Side-chain changes in a minibinder against a Bacillales CBS domain protein

The site on this CBS domain protein from Bacillales poses a mixed chemical problem. Its helices expose aromatic and aliphatic side chains, with acidic and basic residues close by and a polar loop alongside. A binder has to cover the nonpolar surface while making up for any water it displaces from the charges and backbone groups around it.

Target sequence: MKHITVNDYQSRPVVVSHSTSVYDAICTMFLEDVGTLFVVDAQTTLVGVLSRKDLLRASLGKQTLETIPVSIIMTRMPNITVCKKEDLIIDVANKLIDKQIDGLPIVAEVDRGSGFEVVGRITKTNITALLVDLANDEII

Starting sequence of the 94-residue helical minibinder: MEILEELGDKHIERLKEEFDDDELEILRNFMEVAKEFAERVKEYFGVDDDDDDEDDRRRAENIAFFLFLDLVREDREVYDKFRRAFREEREERR

Predicted structure:
């Protein structure tokens, strides 16, 4: 467990454009059955994160949800917790617990040090799957 | 059934292909609960004190939409059927 990295237990990221409407973001979160969306710009650089709470807060407003871009309500860089493929799963698990979040974007630095590309996601479900795999393969 | 028509005609047609009458009644009940709860959410947060009629309706629709989808997720079988119908509709619009 201590040597298992994010690269071994990740999922495909669920990503939306910064111009995606709140309505479409709610639909995407529903269809993909996720609690977090990663927001990218036109260059596919990570610019934000949306939680279920963020979308609920937007829904308390009086504007038509189809007209509100997620860029207005998202949590922006640099206030986003991220991880890299080489990070240890135990360290990611501690971050998820400490920050009370369901998952993190897995990022890679883009080109010449200009931002992050989202290359995956790691969630409590991925870590639970690891635990199950360890229990099944674990010869305790 | 008239309450499900508020979800749009295309959604209703897809839903009838996937759901029997008992299951459609569950969806109707979810929408009724979402609408009733939306009014309580507006009251709890005090967000409707200054609304005109259009703003009041829009806010209630936003809240009810979010809550309806969240309630649909509470019944695994309904959720799976609903998201298949919903996903197919979005793909056909492309």
């Amino acid at each position: 467990m201590k040597h298992i990295t994010v690269n071994d237990y990740q999922s495909r990221p669920v990503v939306v454009s910064h111009s995606t409407s709140v309505y479409d973001a709610i639909c995407t979160m529903f269809l993909e059955d996720v609690g977090t969306l990663f927001v990218v710009d036109a260059q596919t650089t990570l610019v934000g994160v949306l939680s279920r709470k963020d979308l609920l807060r937007a829904s308390l407003g009086k504007q038509t949800l189809e007209t509100i871009p997620v860029s207005i309500i998202m949590t922006r860089m640099p206030n986003i917790t991220v991880c890299k493929k080489e990070d240890l799963i135990i360290d990611v698990a501690n971050k998820l617990i400490d920050k009370q979040i369901d998952g993190l974007p897995i990022v890679a630095e883009v080109d010449r040090g200009s931002g992050f590309e989202v290359v995956g996601r790691i969630t409590k479900t991925n870590i639970t799957a690891l635990l199950v795999d360890l229990a099944n393969d674990e010869i305790i | 059934m008239e309450i499900l028509e508020e979800l749009g005609d295309k959604h209703i047609e897809r839903l009838k292909e996937e759901f029997d009458d008992d299951e459609l009644e569950i969806l109707r009940n979810f929408m009724e609960v979402a609408k009733e709860f939306a009014e309580r959410v507006k009251e709890y947060f005090g967000v409707d004190d200054d609304d005109d009629d259009e703003d009041d309706r829009r806010r209630a629709e936003n809240i009810a939409f979010f809550l309806f989808l969240d309630l649909v997720r509470e019944d695994r079988e309904v959720y799976d059927k609903f998201r298949r119908a919903f996903r197919e509709e979005r793909e056909e619009r492309r």

All structures and binding effects described here are predicted by computation, and none is an experimental observation. Each mutant is made from, and compared with, the best design up to that point, called the parent.

1. R84K is favored by the calculation. Binder position 84 lies in helix 5, and neither arginine nor lysine makes a lasting contact with the target there. The change keeps the positive charge, and elsewhere binder Phe66 stops packing against target Arg52. These contacts do not explain the predicted gain. Lys84 is carried forward.

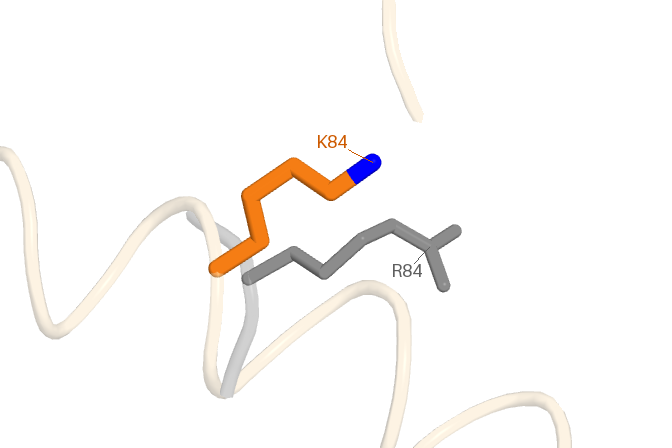
The R84K change, with the old side chain in gray and the new one in orange; target residues, blue in the close-ups, are too distant to appear here. Throughout, dashed lines are the polar contacts of just the one model drawn; only those that persist from model to model count as bonds in the text.

2. V33E gives a predicted gain. It replaces a small nonpolar side chain in binder helix 3 with an acidic one, and neither engages the target steadily. Glutamate generally suits a helix better than β-branched valine, so the benefit may lie in the binder's own fold, but the interface offers no explanation. Glu33 joins the parent.

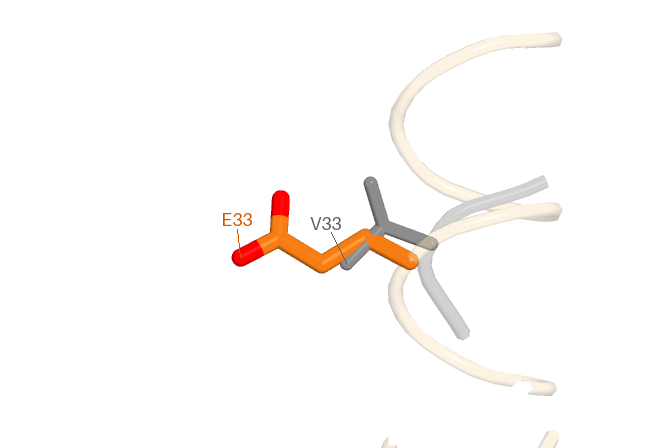
The V33E change, with no target residue near enough to be drawn.

3. F65V+R73Q is strongly disfavored by the calculation. In helix 4 of the parent, Phe65 rests against target Tyr23 and Ile26, while Arg73 forms a salt bridge with target Asp33 and lies near the like charge of target Arg52. The mutant cannot be placed reliably on the target, so its contacts are unknown. Valine has much less reach than phenylalanine and glutamine has no charge to pair with aspartate, so either change could be responsible. Neither is kept.

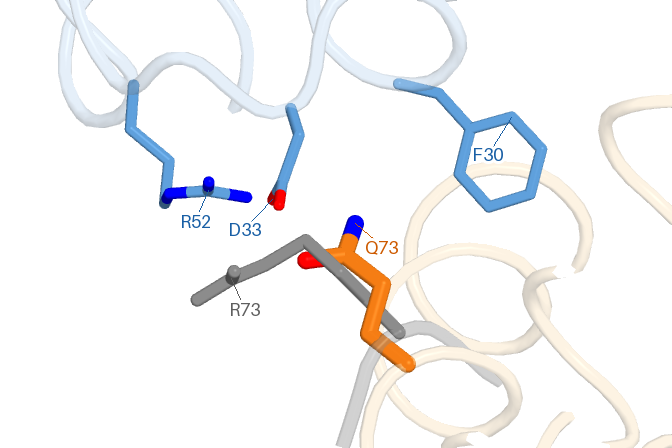
The R73Q change beside target Phe30, Asp33 and Arg52.

4. R83M brings a large predicted loss. Arg83, in binder helix 5, both packs against target Leu31 and hydrogen-bonds to its backbone. With methionine, no dependable bound arrangement emerges. Methionine can mimic the nonpolar stem of arginine, but its side chain cannot donate a hydrogen bond, which suggests that the polar, charged tip matters here. The parent retains Arg83.

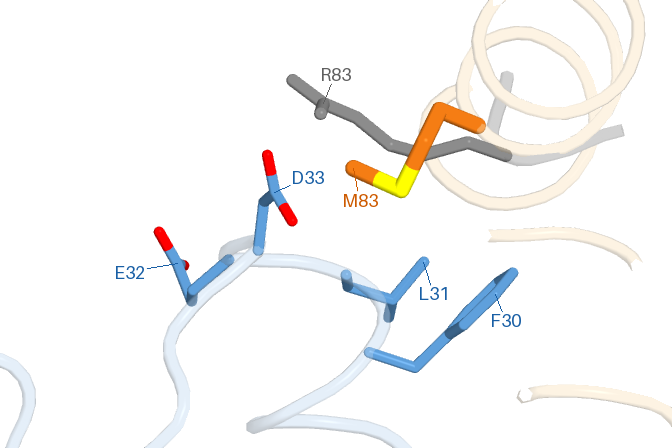
The R83M change with target Phe30, Leu31, Glu32 and Asp33.

5. For K10L+R73N, the predicted loss is large. Lys10, in helix 2 of the parent, packs against and hydrogen-bonds to target Tyr23 and forms a salt bridge with target Glu66. Binder Arg73 pairs with target Asp33. The mutant's position on the target is too uncertain to give new contacts. Both changes remove a positive charge that faces an acidic residue, a plausible cost, although their shares cannot be separated. The parent stands.

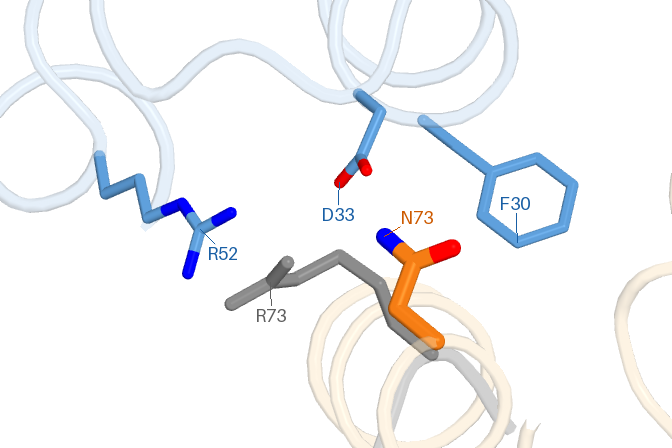
The R73N change near target Phe30, Asp33 and Arg52.

6. The calculation disfavors R58D. Arg58, in binder helix 4, lies along Lys62, Gln63 and Thr64 of the target loop and hydrogen-bonds to that threonine. Aspartate keeps the hydrogen bond but gives up the packing. It is probably too short to lie along the loop, and its negative charge yields no salt bridge with target Lys62. The change is dropped.

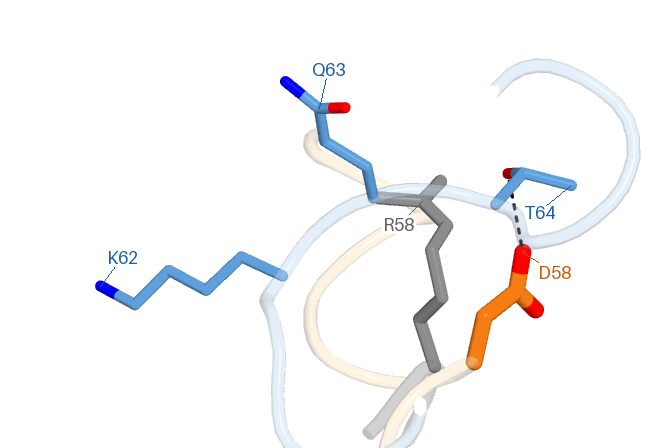
The R58D change next to target Lys62, Gln63 and Thr64.

7. A large predicted loss follows from F65M. Methionine at this position in binder helix 4 touches target Tyr23 and Ile26, just as phenylalanine does, so the identity of the neighbors does not account for the result. One inference is that a broad, rigid ring fits this surface better than a narrow, flexible chain, even though both are nonpolar. The binder keeps Phe65.

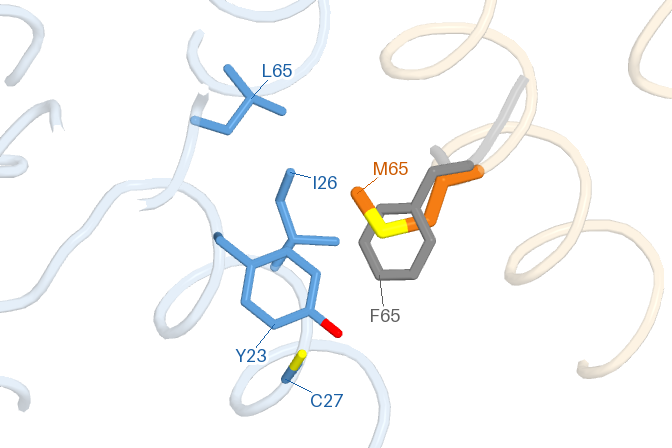
The F65M change among target Tyr23, Ile26, Cys27 and Leu65.

8. R58Q comes out as a predicted gain. Glutamine preserves arginine's packing along target Lys62, Gln63 and Thor64, as well as the hydrogen bond to Thr64. Elsewhere, binder Asp51 gains a salt bridge with target Lys62. Glutamine reaches farther than aspartate and, unlike arginine, brings no positive charge close to that lysine, which may explain why it fares better than both. Gln58 is carried forward.

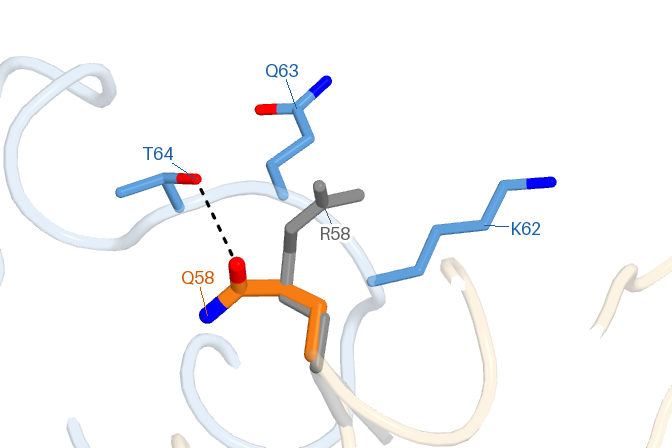
The R58Q change alongside target Lys62, Gln63 and Thor64.

9. I63F is disfavored by the calculation. Ile63, in binder helix 4, packs against target Leu60. Phenylalanine keeps that contact and extends to target Leu56, and its backbone hydrogen-bonds to the backbone of target Ser59. The added contacts do not explain a loss. The ring may be too bulky to fit without strain, since touching more of a target need not mean fitting it better. The parent is unchanged.

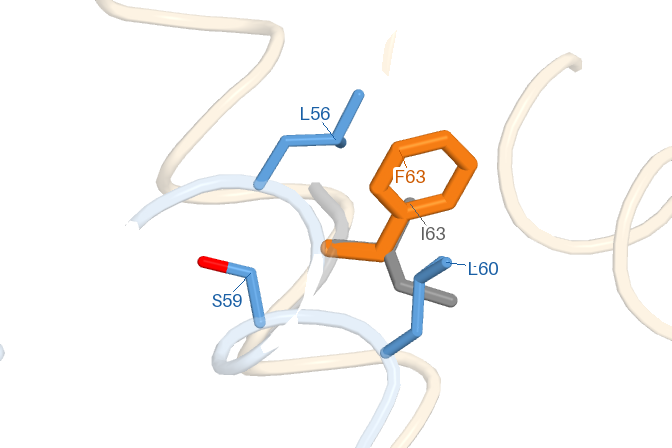
The I63F change with target Leu56, Ser59 and Leu60.

10. F65V+R83L produces a large predicted loss. The changes remove the binder ring that covers target Tyr23 and Ile26, along with the arginine that packs against target Leu31 and bonds to its backbone. The calculation finds no trustworthy placement for the mutant. The result agrees with the losses for F65M and R83M, though it does not show how much valine or leucine costs alone. Both changes are discarded.

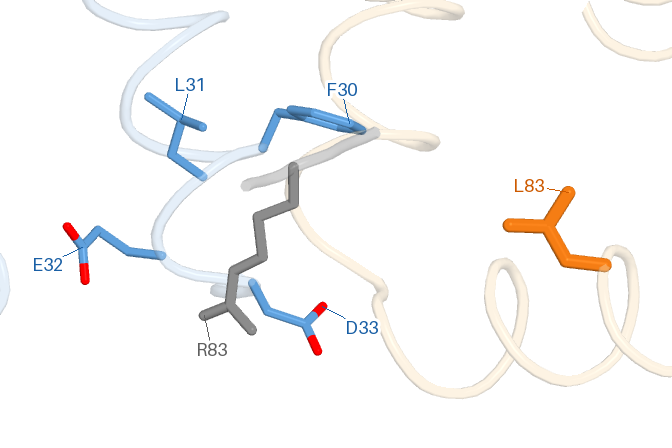
The R83L change, with the mutant superimposed on the parent's pose, near target Phe30, Leu31, Glu32 and Asp33.

11. With L69M, the calculation predicts a loss. Leu69, in binder helix 4, sits against target Phe30, and methionine reaches both that ring and target Ile26. Elsewhere, binder Phe45 gains contact with target Leu60, while binder Asp51 loses its salt bridge to target Lys62. The lost charge pair, or the cost of ordering a more flexible side chain, may outweigh the extra packing. Leu69 stays.

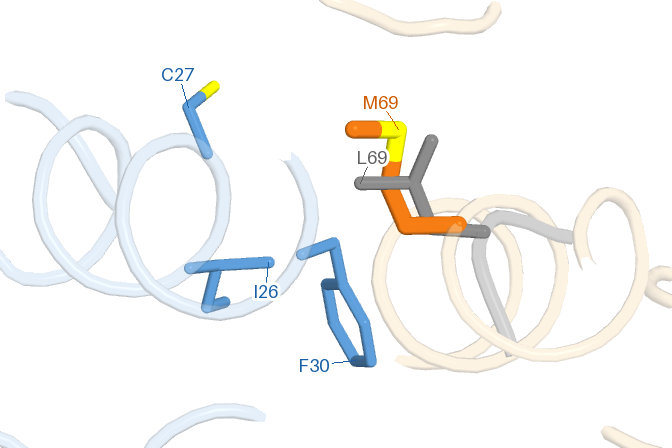
The L69M change beside target Ile26, Cys27 and Phe30.

12. The calculation favors D70E+Y79F. In binder helix 4, Glu70 maintains the salt bridge that aspartate makes with target Arg52. In helix 5, Phe79 still packs against target Phe30 and Asp33, but lacks tyrosine's hydrogen bond to the Phe30 backbone. Binder Phe45 gains contact with target Leu60, binder Gln58 stops packing against target Lys62 and Gln63, and binder Arg73 loses its salt bridge to target Asp33. The longer acid may reach its partner more comfortably, or the ring may sit better without a hydroxyl, but neither change is isolated. Both enter the parent.

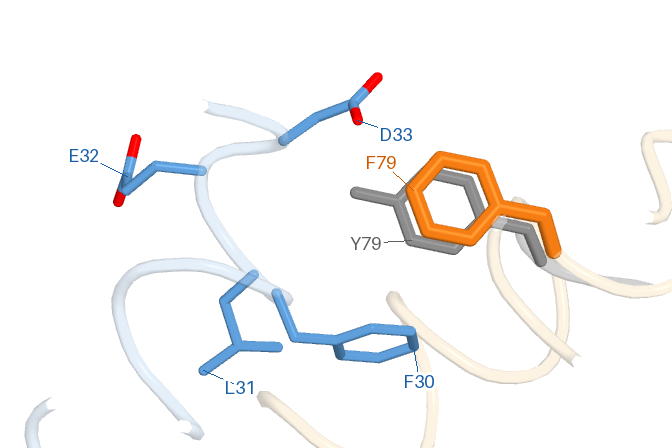
The Y79F change with target Phe30, Leu31, Glu32 and Asp33.

13. Q58F+R83H is heavily disfavored by the calculation. Binder Gln58 packs against and hydrogen-bonds to target Thr64, whereas phenylalanine only grazes target Lys62 and Thr64. Binder His83 retains the packing and backbone hydrogen bond at target Leu31, but not arginine's contact with target Phe30. Other links disappear too: binder Phe45 with target Leu60, binder Asp55 with target Lys62, and binder Asn62 with the backbone of target Gly61. A looser hold on the target loop is a likely contributor, although either change could share in the loss. Neither is retained.

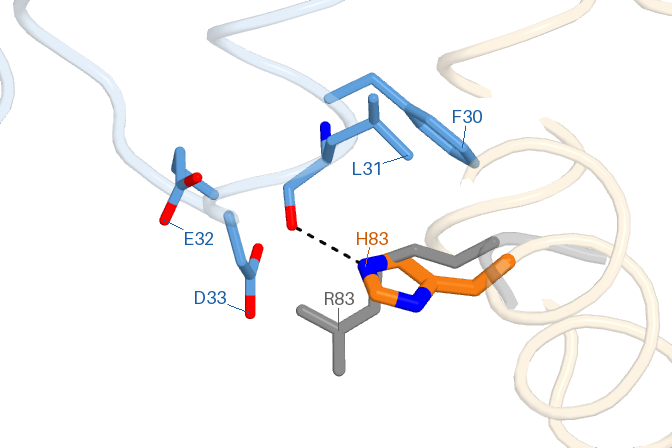
The R83H change facing target Phe30, Leu31, Glu32 and Asp33.

14. I63V+R90Y yields a predicted gain. Binder Val63 keeps isoleucine's contact with target Leu60 using a smaller side chain. In binder helix 5, Tyr90 exchanges arginine's salt bridge with target Asp24 for a hydrogen bond, remains against target Cys27 and adds packing with target Leu31. Binder Gln58 also regains contact with target Lys62 and Gln63. Tyrosine seems suited to this border between nonpolar surface and an acid, but the gain can be assigned only to the pair. Both changes are carried forward.

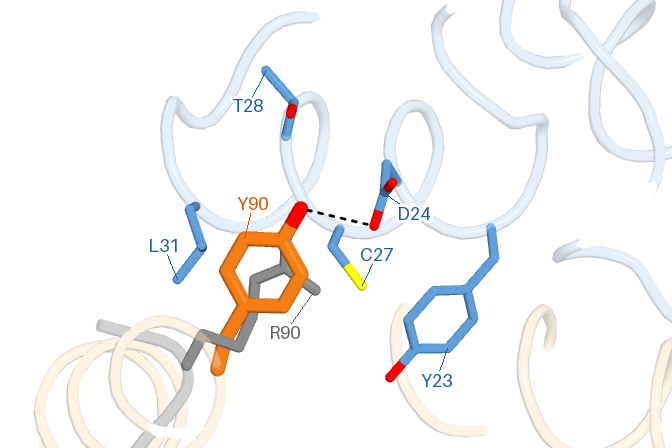
The R90Y change among target Tyr23, Asp24, Cys27, Thr28 and Leu31.

15. V63R results in a large predicted loss. Arginine still touches target Leu60, as valine does, and also reaches target Ser59. However, nearby binder Arg59 loses its packing and backbone hydrogen bond at target Leu60 and lies against target Lys62 instead, while binder Asp51 loses its salt bridge to that lysine. Taken with I63F, this suggests that binder position 63 suits a compact nonpolar residue and that a long, charged one disturbs its neighbors. Val63 remains.

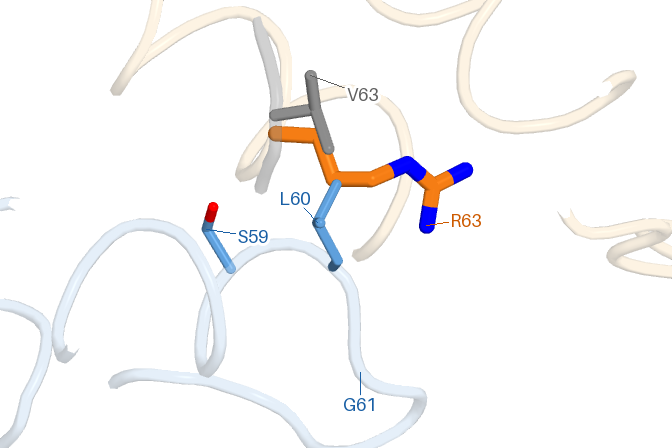
The V63R change next to target Ser59, Leu60 and Gly61.

16. The calculation strongly disfavors R59H+F66L. Both changes are in binder helix 4. His59 reproduces arginine's packing and backbone hydrogen bond at target Leu60, while Leu66 keeps contact with target Ile26 and Leu56 but no longer reaches target Leu55. Target Lys62 pairs with binder Asp56 in place of Asp51 and Asp55, and binder Val63 comes away from target Leu60. Leucine may underfill the space that the ring occupies, though histidine could also contribute to the rearrangement. The parent is kept.

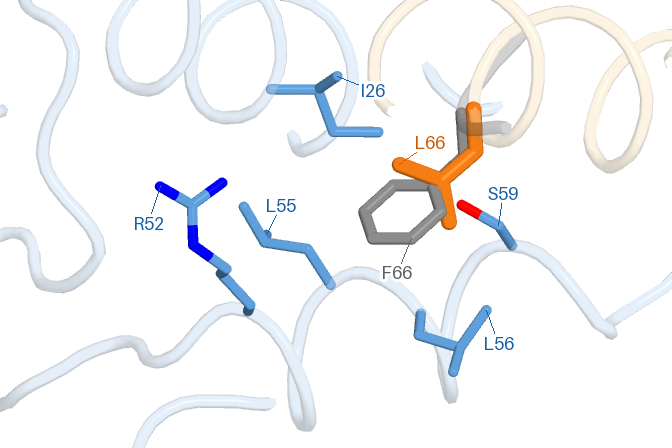
The F66L change with target Ile26, Arg52, Leu55, Leu56 and Ser59.

The best design overall is mutant 14, which carries V33E+R58Q+I63V+D70E+Y79F+R84K+R90Y. The calculation favors it over the starting design by a wide margin and models its interface with confidence.

Final sequence: MEILEELGDKHIERLKEEFDDDELEILRNFMEEAKEFAERVKEYFGVDDDDDDEDDRQRAENVAFFLFLELVREDREVFDKFRKAFREEYEERR

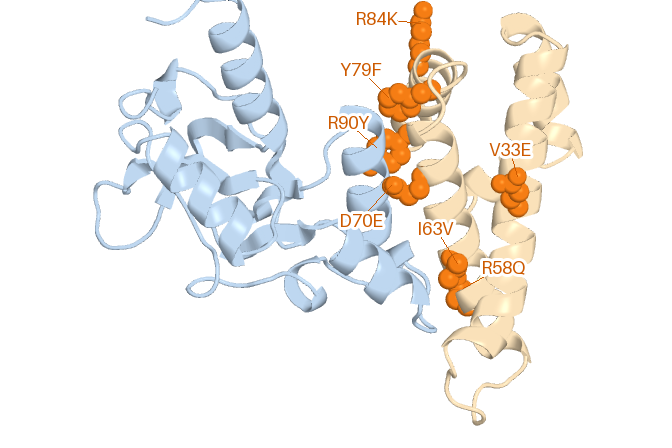
The whole final complex, with the target in pale blue, the binder in pale orange and the side chains that differ from the start as orange spheres.

Against this target, the predictions favor an aromatic and aliphatic core presented by binder helices 4 and 5. Binder Phe65 covers target Tyr23 and Ile26, and binder Phe66 covers target Ile26, Leu55 and Leu56. Binder Leu69, Val72, Phe79, Phe82 and Phe86 gather around target Phe30. Single changes support phenylalanine over methionine at binder position 65, leucine over methionine at 69, and a compact branched residue at 63, facing target Leu60. The case for a ring at 66 rests on a paired change.

Around that core, the predictions favor side chains that both pack and hydrogen-bond. Binder Gln58 and Asn62 do so along the target loop, and binder Arg59 and Arg83 do so at target Leu60 and Leu31, respectively. Binder Tyr90 does the same near target Asp24, though it is tested only as part of a pair. In the best model, acids meet the basic residues of the site: binder Asp51 and Asp55 pair with target Lys62, and binder Glu70 with target Arg52.

The predictions argue against bulky or long charged residues at binder position 63, a short acid at 58, loss of the ring at 65 and a nonpolar replacement for Arg83. Replacing binder Arg73 also calls for caution, although both mutants that do so carry another change. Extra contact alone is a poor reason to keep a change, because several side chains that reach more of this target still give a predicted loss.